User: Here are the sequences.
Target, a PaaI family thioesterase from Bacillaceae: MVKTTSFDWDHYISELVKDADKTFWGFLGCEMIELSQKQVVISLDVKDHHLNLLHILHGGVHASMLDNAMGLVTMAARPQESTVTTNLNIHFMSQIKKQHITVYADIIHESKTMLTTQGRIEDEHGKVCTIGTGSFRVIK
Starting minibinder, 74 residues: MSEEQRLLRERRKRLRKKRRKFIQKRKSAVKLRKEAKKAGDKELEEHAEEDIKAADRKLRVVDRELARVARANR

Co-folded model of the target and the binder:
């Protein structure tokens, strides 16, 4: 985990969000709440196009939000390197309907070339609806 | 002061800074809504209204996290 008083975290976050808005992140409608070396907090306003045929949050959106959050925390831990997802494991515990959701991610374990993360999705009342783990490989 | 307490204070500072940023974005969106109404531009008015709602959602999350930090520090 990188922690220096000389590193401009505000600038890093601002540029990261600007770039991410042009990608799948922006297409989904993701919002950055907090990014630090210890935790990422992101959110999504769940709308009709995020739902499946049963009118609940699509499993792929659960997975995408967790991958986004967990990937971001690995980037914050290694801001001068890049990481790629190598594994996601997700447990869907409670259904989510249209509402505002919050996604949390943090690092469980870090080595030179691999990071293991965990994350969760909370509904608007703070109930944990989805959990996951991820493995990320450092490239470059 | 303990390392845990120091980290909580740092997180609180970041959350408060983020809160101020979202408040400013909300103020800008309210101003835009006012100008859109004056101009009769309903499409821009609706866009500004969505920006207000987005800022309010972000503020609710930040306030919840600030409450969690306050509980952890007790």
């Amino acid at each position: 985990m990188v922690k220096t008083t000389s590193f401009d975290w505000d600038h890093y976050i601002s540029e990261l969000v600007k770039d991410a808005d042009k990608t799948f992140w922006g297409f989904l409608g993701c919002e950055m709440i907090e990014l630090s070396q210890k935790q990422v907090v992101i959110s999504l306003d769940v709308k009709d196009h995020h739902l499946n045929l049963l009118h609940i949050l699509h499993g792929g959106v659960h997975a995408s939000m967790l991958d986004n959050a967990m990937g971001l925390v690995t980037m914050a831990a290694r801001p001068q390197e890049s990481t790629v997802t190598t594994n996601l494991n997700i447990h869907f515990m409670s259904q989510i309907k249209k509402q505002h959701i919050t996604v949390y991610a943090d690092i469980i374990h870090e080595s030179k070339t691999m990071l293991t993360t965990q994350g969760r999705i909370e509904d608007e009342h703070g109930k944990v609806c989805t959990i996951g783990t991820g493995s990320f490989r450092v490239i470059k | 002061m303990s390392e845990e307490q120091r980290l909580l204070r740092e997180r609180r500072k970041r959350l408060r800074k983020k809160r101020r940023k979202f408040i400013q974005k909300r103020k800008s969106a309210v101003k835009l809504r006012k100008e859109a109404k004056k101009a009769g531009d309903k499409e821009l008015e609706e866009h500004a209204e969505e920006d207000i709602k987005a800022a309010d959602r972000k503020l609710r999350v930040v306030d919840r996290e600030l409450a969690r930090v306050a509980r952890a520090n007790r």

Where do they meet?

Advisor: Two binder helices lie against a site made mostly of target strands. It includes acidic E31, E34 and D45, nonpolar I33 and V41, and H100, T102, Y104 and R120. Around these are loop residues S36, K38, Q39 and E124, and D10 on a helix. All structures and outcomes here come from a structural model: they are plausible predictions, unverified by measurement. Each candidate carries one or more swaps and is compared with the parent, the best design so far.

User: Binder R64, on helix 2, hydrogen-bonds to target T102, Y104 and the E124 backbone, and forms a salt bridge with E122. Would R64L make a stronger or a weaker candidate?

Advisor: Weaker, the prediction suggests, and the binder can no longer be placed reliably. Leucine offers neither charge nor hydrogen bonds, which probably suits this polar patch poorly.

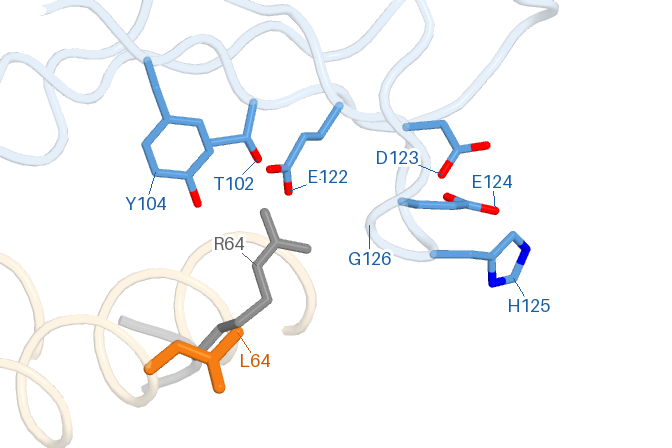
R64L near target T102, Y104, E122 and E124, with the old side chain gray, the new one orange and target residues blue. Each close-up shows one of several predicted models, with close polar atoms joined by dashes; the text goes by what most predictions agree on, which may be fewer bonds.

User: Binder R11, on helix 1, pairs with target E34 and hydrogen-bonds to Q39. In the model, does R11S together with R64K tighten or loosen the complex?

Advisor: Neither; the modelled complex is about as good, so the parent stays. S11 hydrogen-bonds to E34, K64 keeps the E122 salt bridge, and the binder shifts. Its K18 gains a salt bridge with target E31, while its K17 loses one with D10 and some contacts with Y104 go. Gains and losses may roughly cancel.

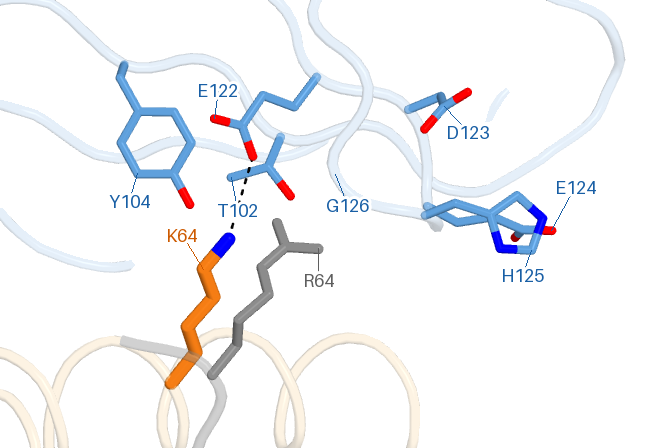
R64K near target T102, Y104, E122 and E124.

User: Tell me whether R64T, alone at that same polar patch, gains or loses affinity.

Advisor: It loses predicted affinity, and its placement is uncertain. Threonine is polar, but uncharged and presumably too short to reach arginine's partners.

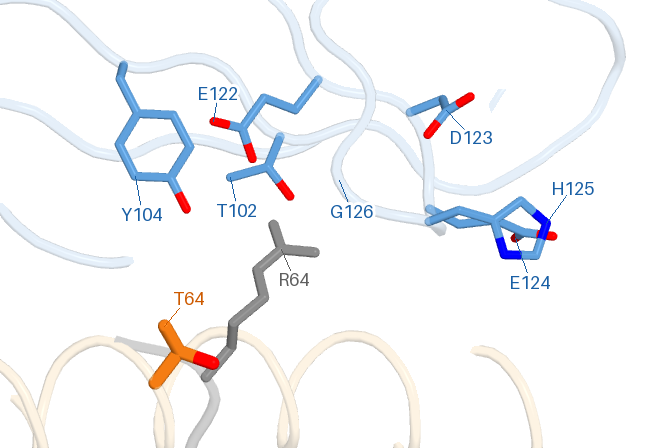
R64T beside target T102, Y104, E122 and E124.

User: On helix 2, R57 pairs with target E31 and D45 and lies against H100, while V61 rests on I33. Does R57A with V61A weaken or strengthen the association?

Advisor: It is predicted to weaken it, leaving no dependable binding geometry. The alanines remove both a charge and nonpolar bulk, and either loss could be responsible.

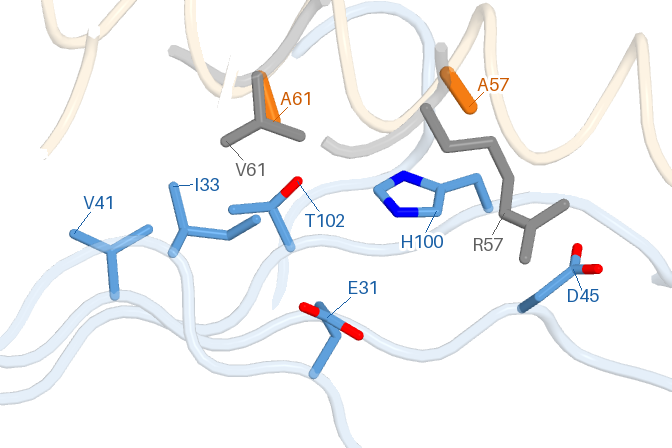
R57A and V61A with target E31, I33, D45 and H100.

User: K17, on helix 1, forms a salt bridge with target D10. Is K17I a stronger or a weaker candidate?

Advisor: Neither; it seems equivalent in the model and is not kept. I17 makes no lasting contact with the target, so this salt bridge appears dispensable.

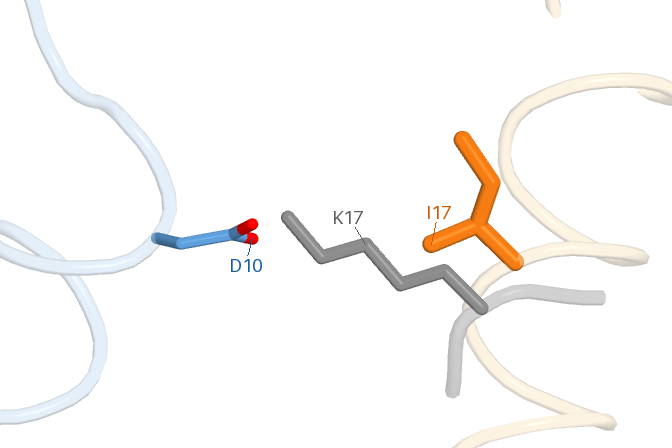
K17I near target D10.

User: R11 meets target E34 and Q39, and binder K58 lies against E31 and I33. Does R11Y with K58L tighten or loosen the modelled complex?

Advisor: It loosens it, and no clear arrangement emerges. Both swaps remove positive charge beside a target glutamate, a possible cause, though their effects cannot be separated.

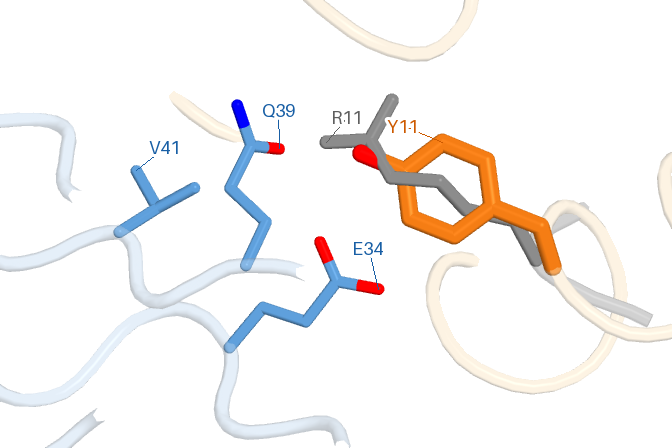
R11Y near target E34, Q39 and V41, with the variant overlaid on the parent's pose.

User: Does R64Y, replacing the arginine that reaches T102, Y104, E122 and E124, gain or lose affinity?

Advisor: It loses affinity in the prediction, without a trustworthy pose. Leucine, threonine and tyrosine all do worse here, while lysine is tolerated alongside R11S. That suggests a preference for a long, flexible, positive side chain.

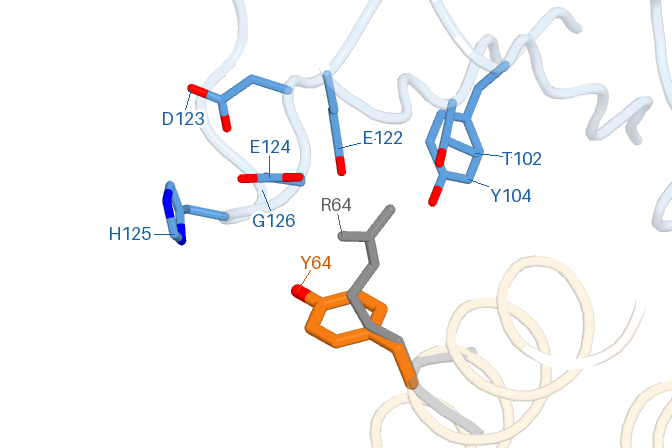
R64Y overlaid on the parent's pose, near target T102, Y104, E122 and E124.

User: L7, early in helix 1, only grazes target K38. Does L7Y weaken or strengthen the association?

Advisor: It strengthens the predicted association and becomes the parent. Y7 settles against S36 and K38, the larger ring probably covering a loop that leucine hardly reaches. The gain comes even though binder R11 and R64 lose their salt bridges with E34 and E122.

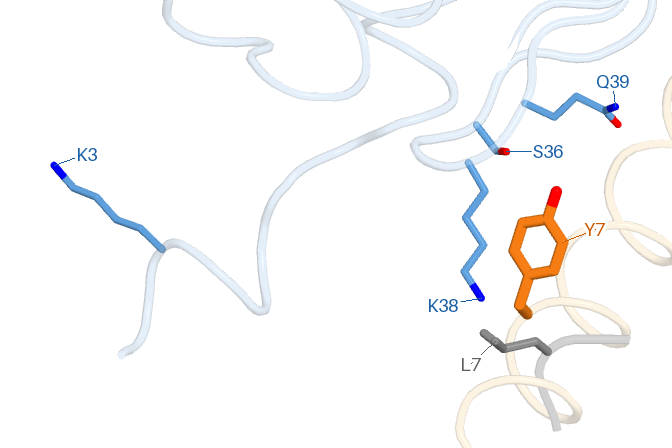
L7Y with target S36, K38 and Q39.

User: Binder E65, on helix 2, lies against target Y104 and hydrogen-bonds to it. Would E65S be stronger or weaker?

Advisor: Weaker, it is predicted. S65 lets go of Y104 and only brushes E34 and V41, apparently too short to do glutamate's job. Elsewhere, R11 takes over from binder R14 in pairing with E34, and L15 and K58 gain contacts, without making up the difference.

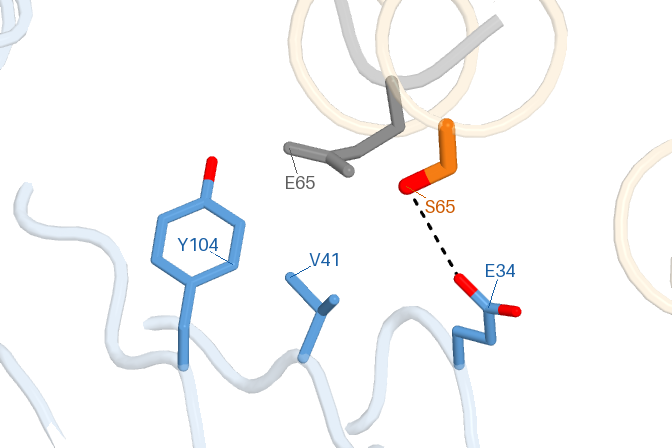
E65S with target E34, V41 and Y104.

User: R11 now leans on target E34 and hydrogen-bonds to Q39, and V61 still covers I33. Does R11I with V61F tighten or loosen the complex?

Advisor: It loosens the modelled complex greatly, and the binder's position becomes unreliable. Phenylalanine may be too bulky for the space over I33, but R11I could also contribute.

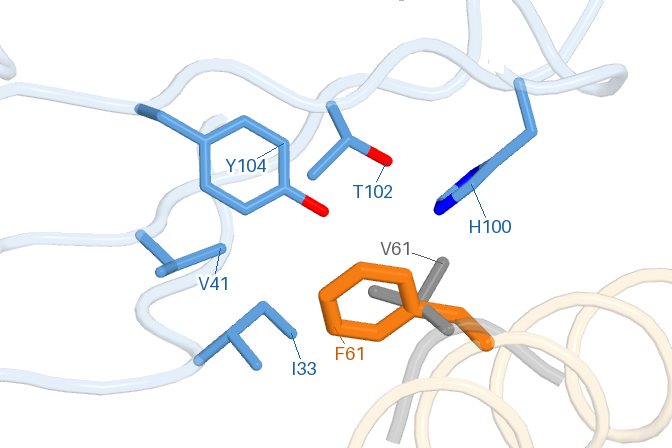
V61F with target I33, V41, H100, T102 and Y104.

User: Binder E4, on helix 1, forms a salt bridge with target K38. Tell me whether E4Y gains or loses affinity.

Advisor: It loses computed affinity, with no convincing placement. The likely cost is the negative charge that complements K38, which a ring cannot supply.

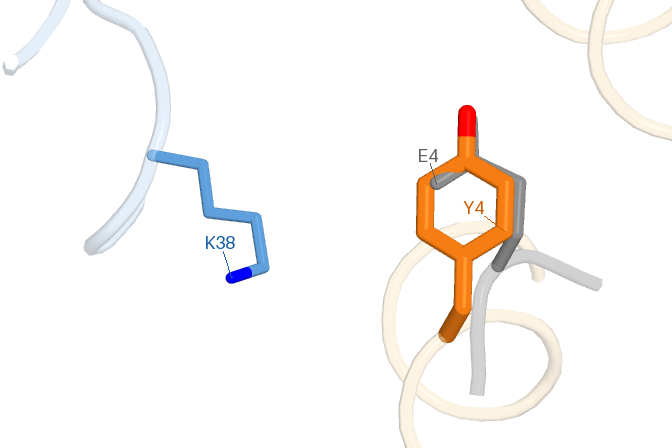
E4Y near target K38.

User: In this parent, K17 only skims target D10. Does K17Y weaken or strengthen the association?

Advisor: The model says it weakens it. Y17 also just skims D10. Binder K18 loses a hydrogen bond to the M32 backbone and binder F22 leaves E31, although K58 gains contact with I33 and R64 regains E122. Since isoleucine is tolerated in the earlier parent, lost charge is an unlikely explanation; the ring may disturb how helix 1 sits.

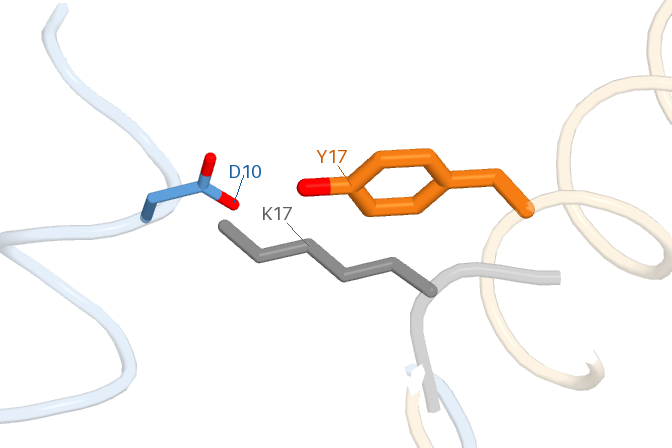
K17Y near target D10.

User: Y7 rests against target S36 and K38. Is Y7P a stronger or a weaker candidate?

Advisor: Weaker, it seems from the model, which cannot settle on a pose. Proline removes the ring's contact surface and may also distort helix 1.

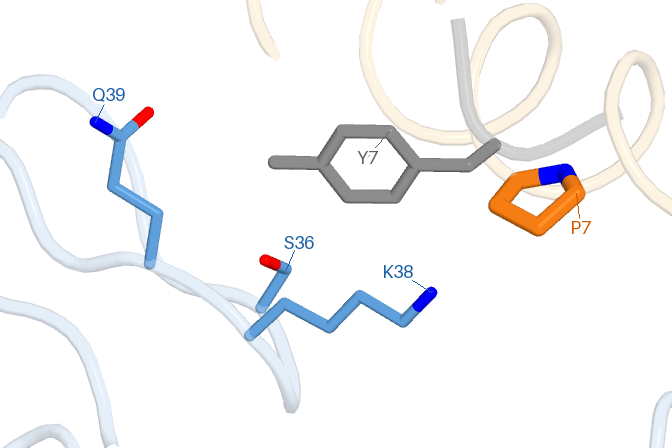
Y7P with target S36, K38 and Q39.

User: K53, on helix 2, has no regular partner on the target, and V61 sits on I33. Does K53R with V61A tighten or loosen the complex?

Advisor: It loosens the computed complex sharply, leaving the geometry in doubt. Shrinking V61 is the likelier cause, since K53R is a conservative swap at a position without contacts. Every candidate altering V61 does worse, but each carries another swap, so this remains an inference.

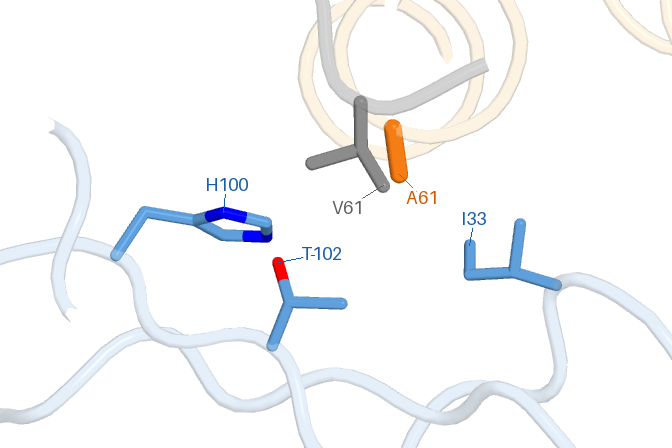
V61A with target I33, H100 and T102.

User: K13, on helix 1, makes no persistent target contact either. Does K13R gain or lose affinity?

Advisor: It gains predicted affinity and joins Y7 in the new parent. R13 forms a salt bridge with target D10. The charge is the same, so arginine's longer reach and broader charged tip probably make the difference.

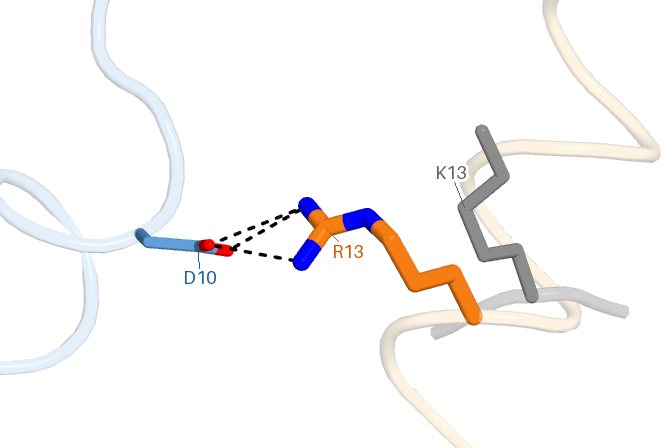
K13R near target D10.

User: Binder R68, on helix 2, hydrogen-bonds to target Y104 and sits close to the like charge of R120. Does R68K weaken or strengthen the association?

Advisor: It strengthens it in the model and is carried forward. K68 keeps the Y104 hydrogen bond and is still near R120, so the contacts do not explain the gain.

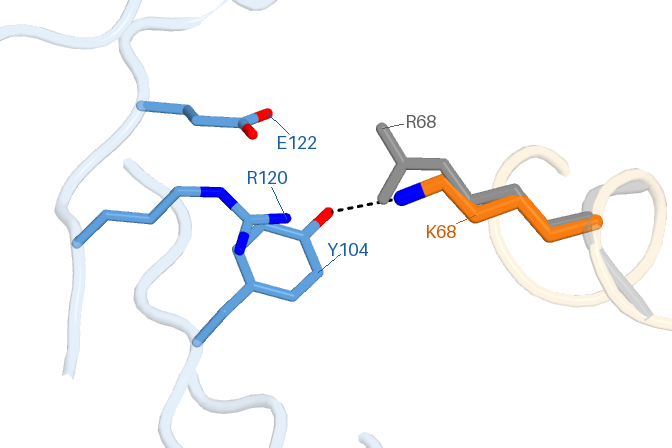
R68K with target Y104, R120 and E122.

User: R11 still meets target E34 and Q39, while R74, at the binder's tail, has no stable contact. Would R11A with R74Q be stronger or weaker?

Advisor: Stronger, by prediction, and both swaps enter the parent. A11 hardly reaches E34, Q74 stays free, and binder R14 loses some close contact with E34. No new interaction explains the gain, and neither swap can be credited alone. R11's contacts do appear expendable here.

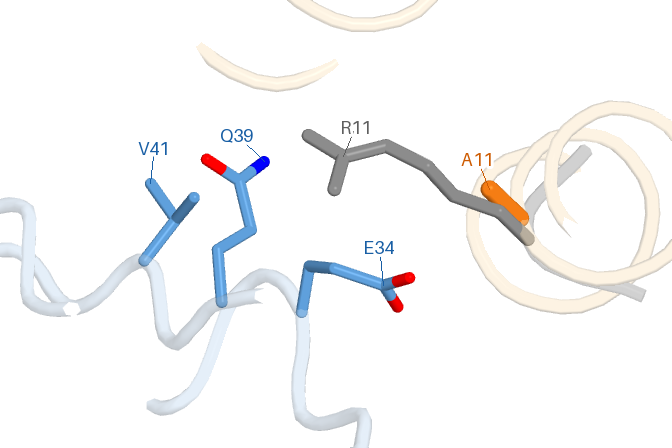
R11A with target E34, Q39 and V41.

User: Binder H47, on helix 2, does not engage the target. Does H47E tighten or loosen the complex?

Advisor: Neither; the modelled complex is essentially unchanged, and the parent stays. E47 also makes no sustained contact, probably lying too far away to matter.

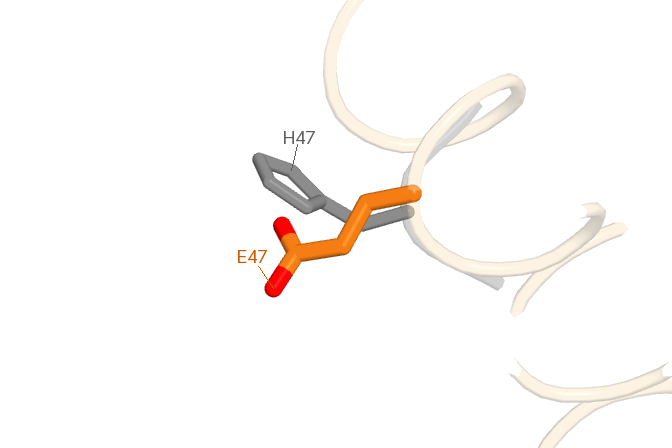
H47E, with no target residue close enough to draw.

User: Binder S28, on helix 1, also lacks a target partner. Tell me whether S28E gains or loses affinity.

Advisor: Neither; expected affinity is about the same, so the swap is not kept. E28 finds no partner, and the added charge seems to have little effect at this distance.

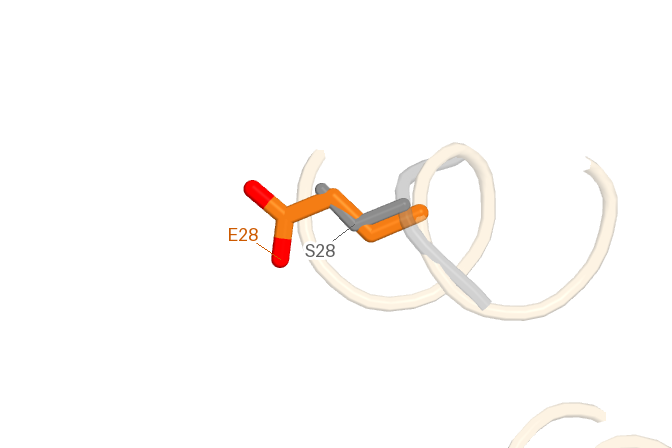
S28E, with no target residue near enough to show.

User: Which design comes out best overall?

Advisor: The one carrying L7Y, R11A, K13R, R68K and R74Q. It is predicted to be far better than the start, with a confidently modelled interface.

Its sequence: MSEEQRYLREARRRLRKKRRKFIQKRKSAVKLRKEAKKAGDKELEEHAEEDIKAADRKLRVVDRELAKVARANQ

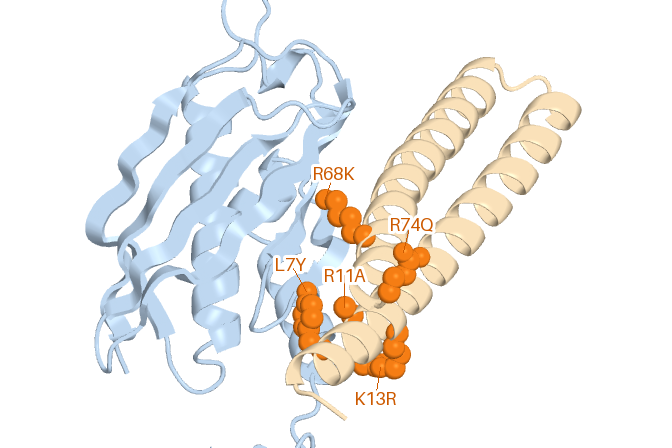
The whole final complex, with the target pale blue, the binder pale orange and side chains that differ from the start as orange spheres.

User: What does this target want from a binder?

Advisor: The predictions favor a compact nonpolar center with charged side chains around it. Binder F22, V61 and V62 cover target I33, and valine looks a suitable size at 61. Positive residues answer the target's acids: R13 pairs with D10, R14 with E34, K18 and K58 with E31, and R57 with D45. Of these pairings, only R13's is supported by a single swap.

At target Y104, the predictions favor glutamate at binder position 65, long enough to lie against the ring and hydrogen-bond to it, and lysine over arginine at 68. At the K38 loop, they favor an aromatic ring at 7 and an acid at 4. Position 64 does best long and positive, although R64 is not among the final design's main contacts. Position 11 can be small, and 28 and 47 tolerate glutamate.

They argue against uncharged replacements at 64, a short side chain at 65, proline at 7, tyrosine at 4 or 17 and, less certainly, shrinking or enlarging V61.